Mutations at the interface between a nanobody and a Nocardia DUF7683 protein

A phenylalanine on a β-strand, flanked by a second phenylalanine and a loop of mostly small residues, marked the site on this target, a DUF7683 domain-containing protein from Nocardia (possibly one domain of it). The binder was a 117-residue nanobody, numbered sequentially rather than by an antibody scheme. All structures and binding effects described here were predicted, not measured.

Target sequence: MRLVVTVFDNASAGLVEEVDVTAVGHESAAELLGVPFENLVYVQPLNSEQVSEISRRTGIALTVDTDKRSYFLEGQAEFPGETWPPVDADE

Starting nanobody: QVQLQESGGGLVQAGGSLRLSCKASGITVSKNMMTWYRQAPGKERELVALITSGGSTLTVDSVKGRFTISRDNVQNTVYLEMNNLKPEDTAVYYCNAYDRSTRDNYWGQGTQVTVSS

In the starting model, the binder's M33, L50 and Y98 covered the target's two phenylalanines, F8 and F72. CDR2 lay along the target's V43–P45 loop, framework residues met its N10 and A13, and two CDR3 arginines paired with its E74 and E18. Each round mutated the baseline, meaning the best design up to that point.

Round 1. R100H and R103Y, both in CDR3, were inferior to the baseline by the score. R100 had rested on the target's V43 and formed a salt bridge with E74, while R103 had rested on the target's L15 and paired with E18. The variant could not be placed reliably. Losing both positive charges beside these glutamates may have mattered, but the mutations were not separated.

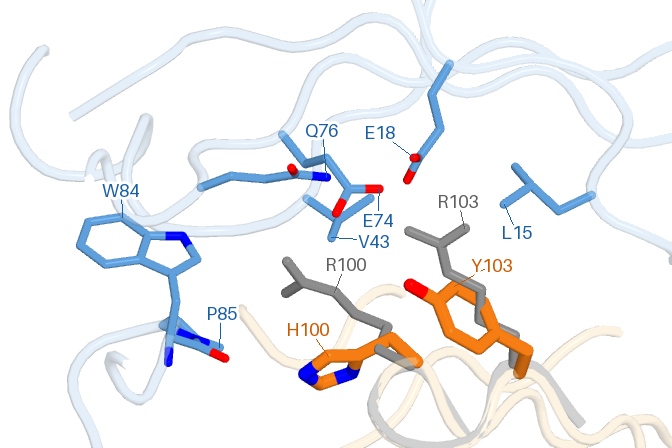
R100H and R103Y overlaid on the earlier pose near target L15, E18, V43 and E74, with old side chains in gray, new ones in orange and target residues in blue. Only one of the repeated predictions is pictured each time, with dashes for its possible hydrogen bonds; the text follows the consensus of the predictions, so the two can differ.

Round 2. K31Y in CDR1 with N96F in CDR3 also gave an inferior score. K31 had only grazed the target's D90, and N96 its A13. With two aromatic rings in their place, no dependable binding mode emerged, a result that such marginal contacts did not explain.

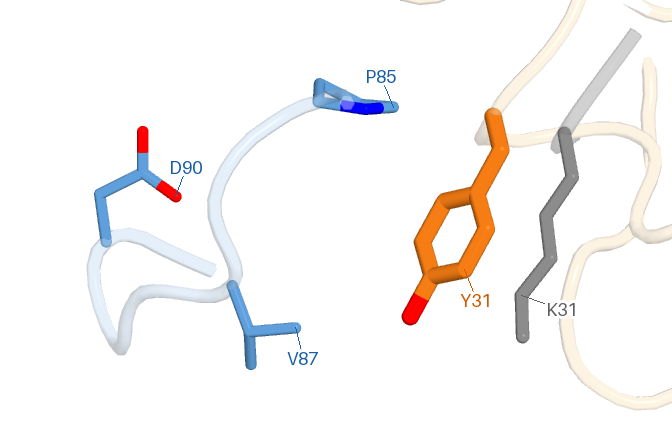
K31Y with target P85, V87 and D90.

Round 3. Y98G in CDR3 left the score about level, and the baseline was kept. Removing the ring ended its packing on the target's F8. The binder's M33 also left F8, and its T52 lost a hydrogen bond to the backbone of target V43. A new salt bridge from binder R103 to target E74 may have compensated.

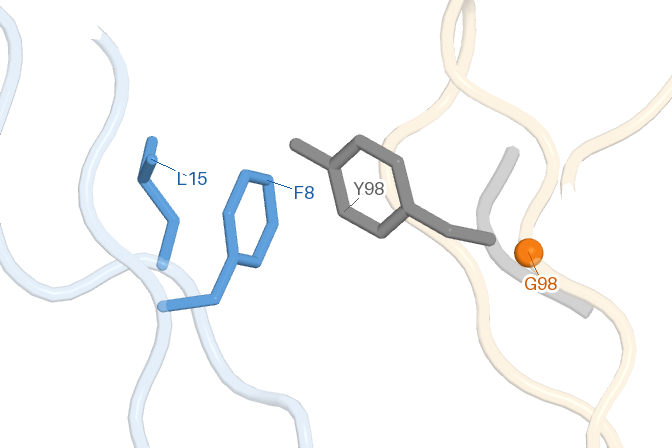
Y98G with target F8 and L15.

Round 4. The pairing of M33S in CDR1 with R100Q in CDR3 was inferior by the score. M33 had spanned the target's F8 and F72, a nonpolar surface that a small, polar serine is poorly suited to cover. Glutamine could not keep R100's salt bridge to target E74. The resulting pose was uncertain, and either change could have been responsible.

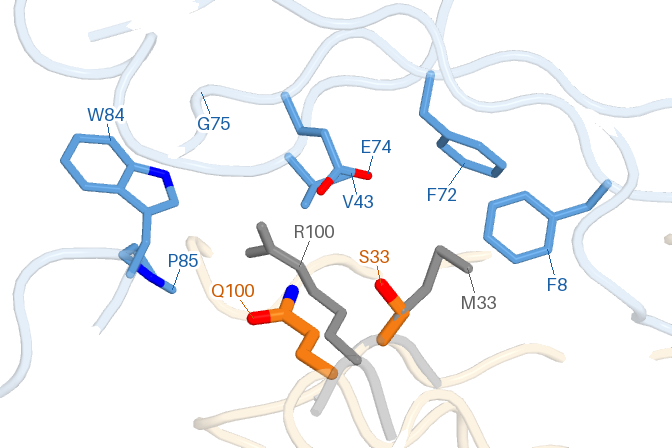
M33S and R100Q overlaid on the earlier pose, with target F8, V43, F72 and E74.

Round 5. G54I and S56A in CDR2 scored on a par with the baseline and were not kept. Isoleucine packed against the target's N39 and Y42, where glycine had only brushed Y42. Alanine gave up serine's hydrogen bond to target Q44 and its contact with P45. The binder's T52 also left target V43, and its M33 left F8, so gains and losses may have cancelled.

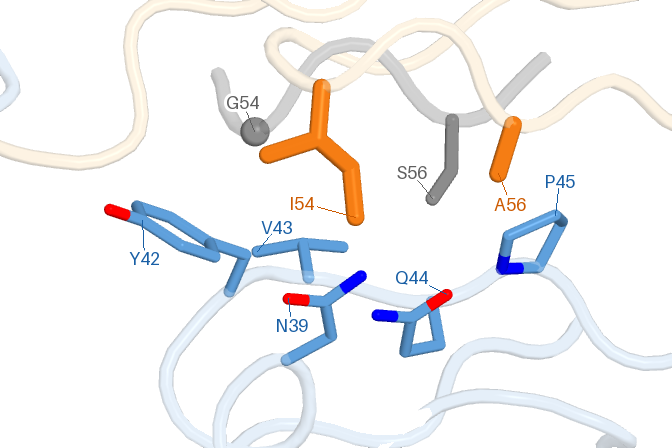
G54I and S56A with target N39, Y42, Q44 and P45.

Round 6. R100Q with N105Y, both in CDR3, produced an inferior score. N105 had sat against the target's A13 and hydrogen-bonded to its backbone, a close fit that a tyrosine might not reproduce. No trustworthy pose was obtained, but the simultaneous loss of binder R100 left the cause open.

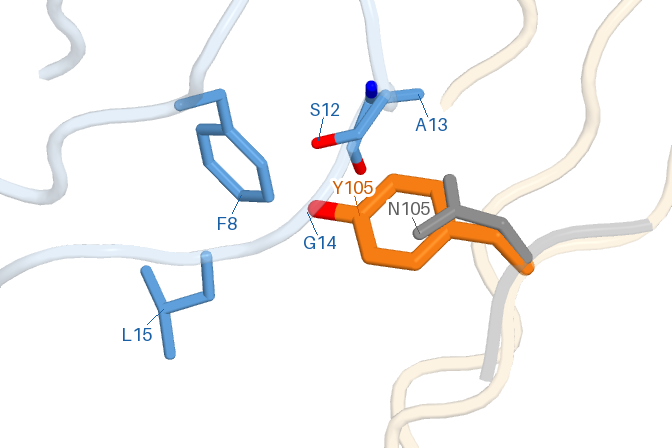
N105Y overlaid on the earlier pose, with target F8, S12, A13 and L15.

Round 7. G54T in CDR2 and R103K in CDR3 made no clear difference to the score, so the baseline stood. The nanobody adopted another pose, with T54 against the target's Q76. K103 kept the positive charge but held neither of arginine's contacts, with target L15 and E18. A similar score therefore did not imply a similar interface.

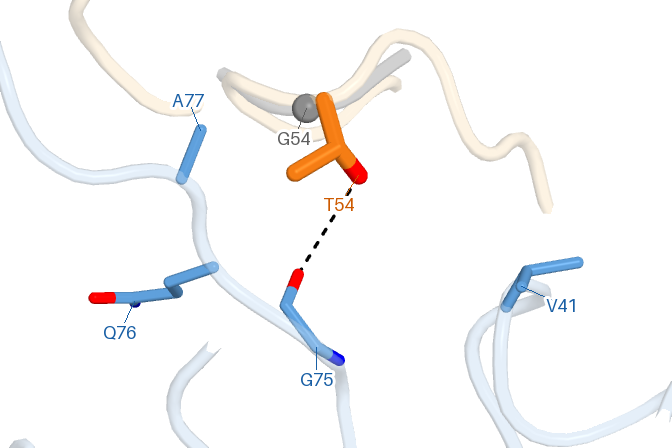
G54T with target V41, G75, Q76 and A77, the old binder overlaid on the new pose.

Round 8. By the score, M33F in CDR1 with G54L in CDR2 was inferior, and the model did not settle on a reliable pose. Rigid phenylalanine may have fitted against the target's F8 and F72 less easily than flexible methionine. Leucine, replacing a glycine at the edge of target Y42, could also have contributed.

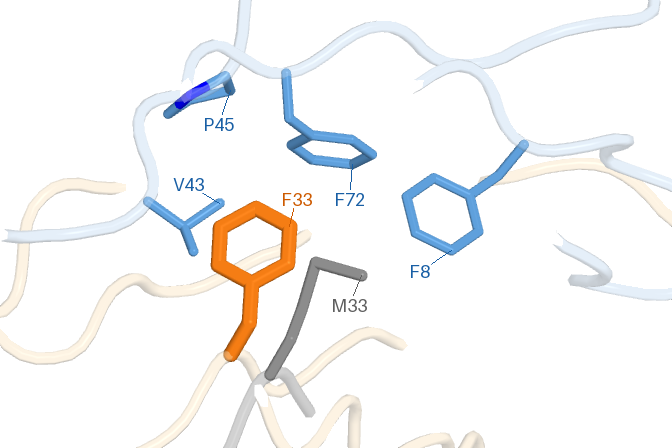
M33F with target F8, V43, P45 and F72.

Round 9. N105M in CDR3 was roughly equal to the baseline by the score and was set aside. Methionine traded the hydrogen bond to the target's A13 backbone for packing on F8, S70 and F72, and the pose shifted. The binder's M33 moved from target F8 toward V43 and P45, its Y37 left target N10 and A13, and its Q39 gained a hydrogen bond to target D67. The contacts were rearranged without a net predicted gain.

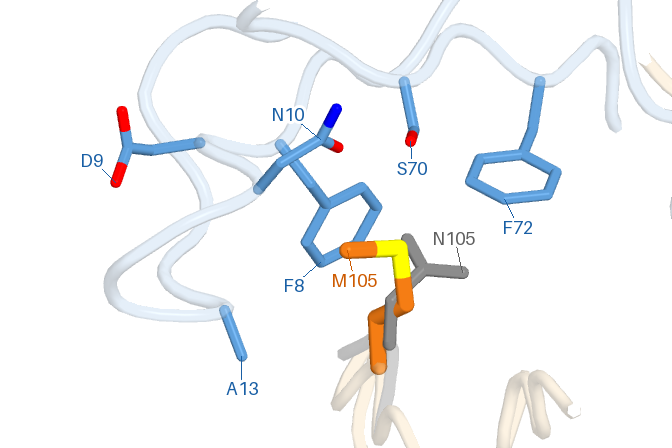
N105M with target F8, A13, S70 and F72, the old binder overlaid on the new pose.

Round 10. T52F, a single mutation in CDR2, was inferior by the score. Threonine had packed on the target's V43 and hydrogen-bonded to its backbone. Phenylalanine has no hydroxyl and is much larger, and the variant lacked a convincing pose, suggesting that this position had little room for a ring.

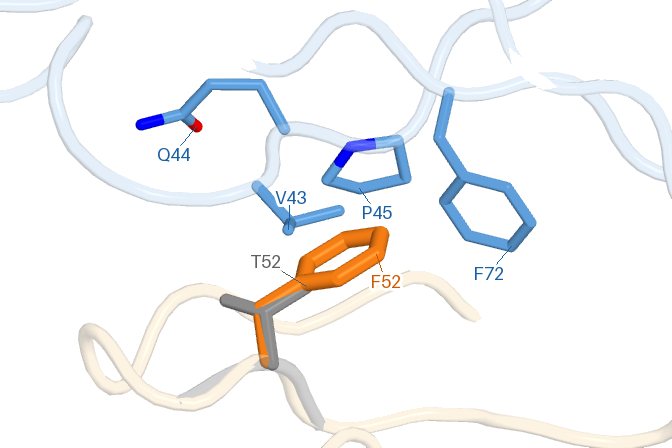
T52F overlaid on the earlier pose, with target V43, Q44, P45 and F72.

Round 11. S56Q in CDR2 left the score essentially unchanged and was not adopted. Like serine, glutamine hydrogen-bonded to the target's Q44 and lay against P45. The longer polar side chain did the same job.

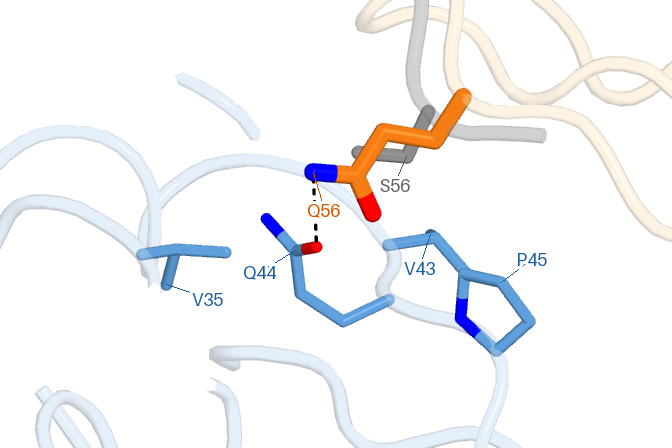
S56Q with target V43, Q44 and P45.

Round 12. S53D and L58V in CDR2 were far superior by the score, and both entered the baseline. S53 had scarcely reached the target's Y42, whereas D53 packed on Y42 and V43 and hydrogen-bonded to the V43 backbone. A carboxylate is a good acceptor for a backbone NH, which could explain the fit. The shorter V58 kept leucine's contact with target P45. The binder's R100 gained a hydrogen bond to the backbone of target G75, while its S56 lost the one to Q44. The contacts pointed to D53, although the pair shared the result.

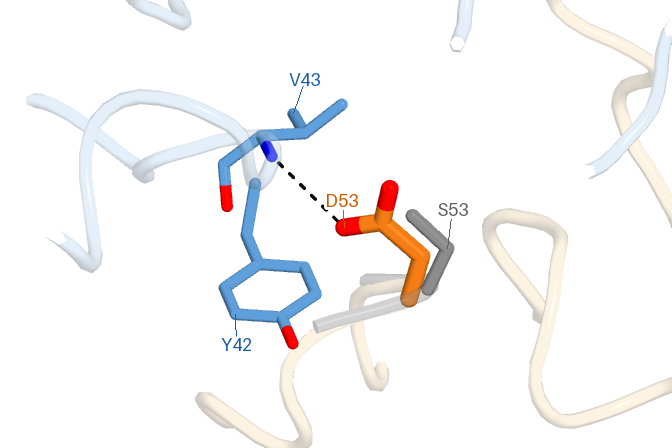
S53D with target Y42 and V43.

Round 13. L50Y in CDR2 scored about the same as the new baseline and was not carried forward. Tyrosine kept leucine's contact with the target's F72 and also reached P45, while binder L47 gained a backbone-to-backbone hydrogen bond with target N10. The ring was accommodated, but the extra contacts brought no clear predicted benefit.

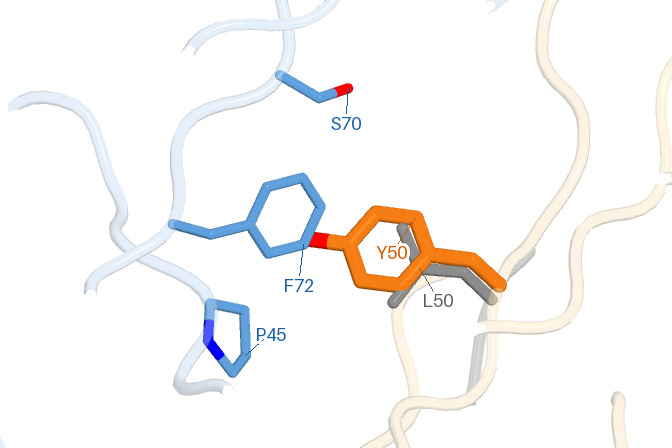
L50Y with target P45, S70 and F72.

Round 14. S56Y in CDR2 with R103W in CDR3 was far inferior by the score. S56 had rested on the target's P45, and R103 had formed a salt bridge with its E18. The variant had no well-defined pose. Bulk at either position, or the lost charge, could have been the cause.

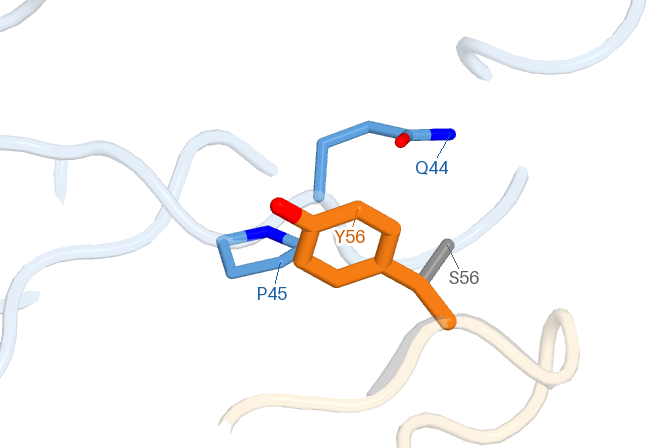
S56Y overlaid on the earlier pose, with target Q44 and P45.

Round 15. M33I in CDR1 and R100N in CDR3 likewise gave a far inferior score. In a shifted pose, isoleucine lay on the target's P45 instead of F8 and F72. Asparagine kept none of arginine's contacts with target V43, E74 and G75, and the binder's framework R45 lost a hydrogen bond to the backbone of target A11. Both replacements may have been too short to reach the original partners.

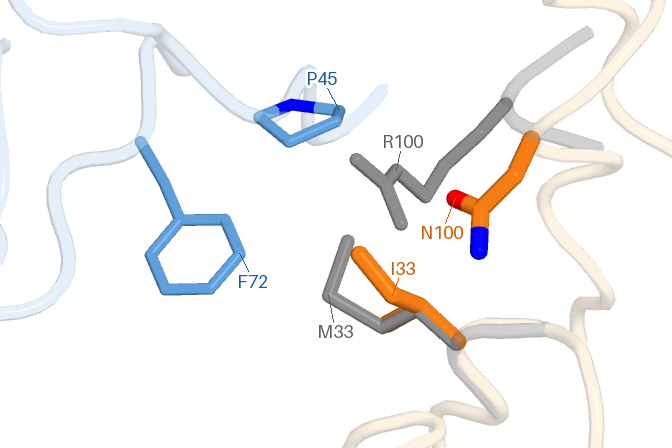
M33I and R100N with target P45 and F72, the old binder overlaid on the new pose.

Round 16. K31I in CDR1 with the reversion D53S in CDR2 was far inferior by the score. Neither lysine nor isoleucine at position 31 made a lasting contact. S53 only skimmed the target's V43, losing aspartate's backbone hydrogen bond and its packing on Y42. The bond from binder R45 to target A11 also disappeared. Because V58 was still present, this supported D53 as the main source of the gain in round 12, though an effect of K31I was not excluded.

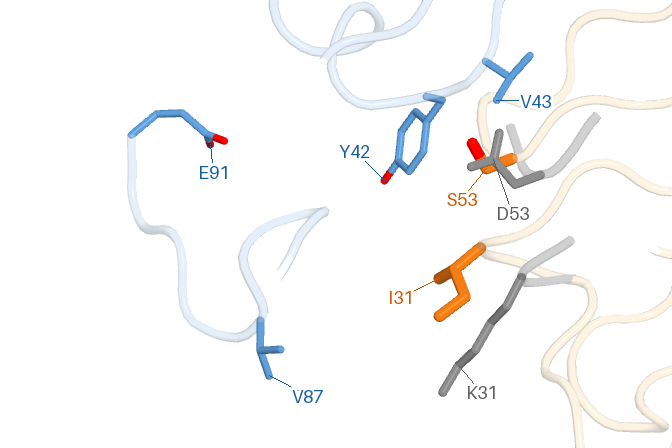
K31I and D53S with target Y42, V43, V87 and E91.

Round 17. R100Y in CDR3 was superior by the score and joined the baseline. Tyrosine kept the packing on the target's V43 but gave up the salt bridge to E74 and the hydrogen bond to G75. The binder's T52 gained contact with target F72. The charge was thus dispensable in this design, and a broad ring may have covered V43 better than arginine. The smaller histidine, glutamine and asparagine had been tried only alongside other mutations.

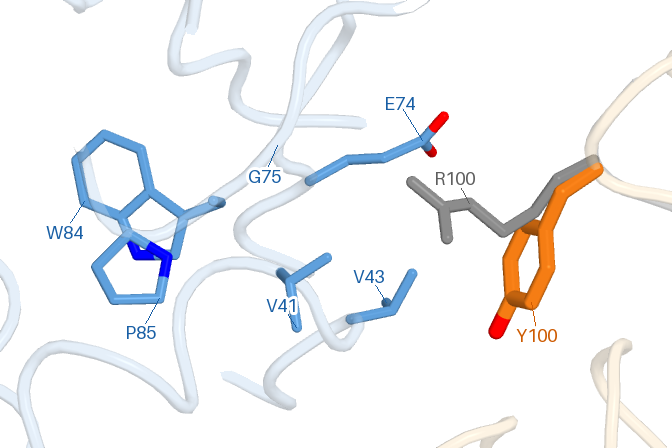
R100Y with target V41, V43, E74 and G75.

Round 18. G54E in CDR2 made the design far inferior by the score. Glycine had lightly touched the target's Y42, whereas glutamate found no stable partner and the nanobody took a different pose. A second negative charge beside binder D53, facing an acidic target, may have been unfavorable. Uncharged isoleucine and threonine had been tolerated here in earlier double mutants.

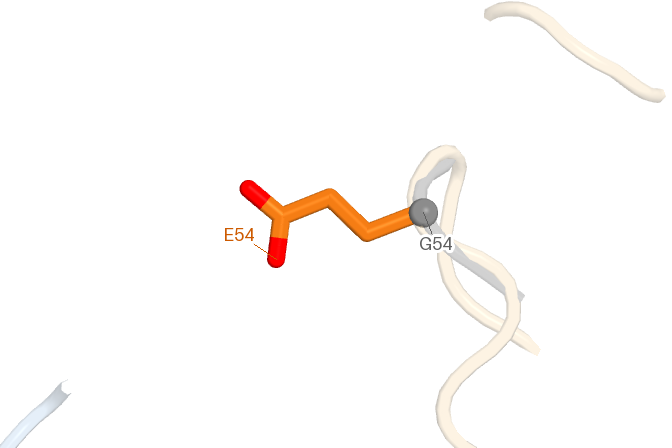
G54E with the old binder overlaid on the new pose and no target residue near enough to be drawn.

The best design was the round 17 variant, carrying S53D, L58V and R100Y. It was far superior to the starting nanobody by the score, and its interface was predicted with confidence.

Final nanobody: QVQLQESGGGLVQAGGSLRLSCKASGITVSKNMMTWYRQAPGKERELVALITDGGSTVTVDSVKGRFTISRDNVQNTVYLEMNNLKPEDTAVYYCNAYDYSTRDNYWGQGTQVTVSS

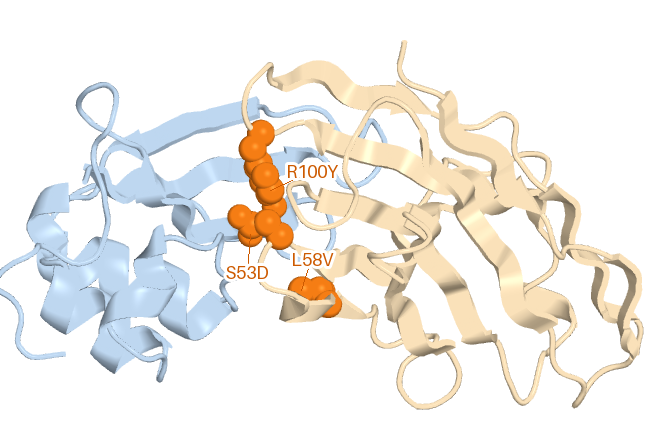
The final complex, with the target in pale blue, the binder in pale orange and the side chains that differ from the start as orange spheres.

Taken together, the predictions favored a binder that engaged the target's Y42–P45 loop closely. The preferred residues were an aspartate at binder position 53 to bond with the V43 backbone, a tyrosine at 100 to cover V43, and a compact threonine at 52. Target P45 was served by valine at 58 and by serine at 56, where glutamine also fitted. Over the target's F8 and F72, the models favored methionine at binder position 33 with leucine or tyrosine at 50, while the ring at 98 was dispensable in the starting design. The binder's N105 and framework Y37, R45, L47 and W107 held the target's N10–A13 loop, and its R103 paired with target E18.

The clearest mutations to avoid, by these predictions, were phenylalanine at 52 and glutamate at 54. Replacing M33 or D53, putting a smaller polar residue at 100, or putting an aromatic at 103 also fared poorly, though only in combination with other changes. Added contacts did not by themselves improve predicted binding, and the fit around the target's V43 appeared to matter most.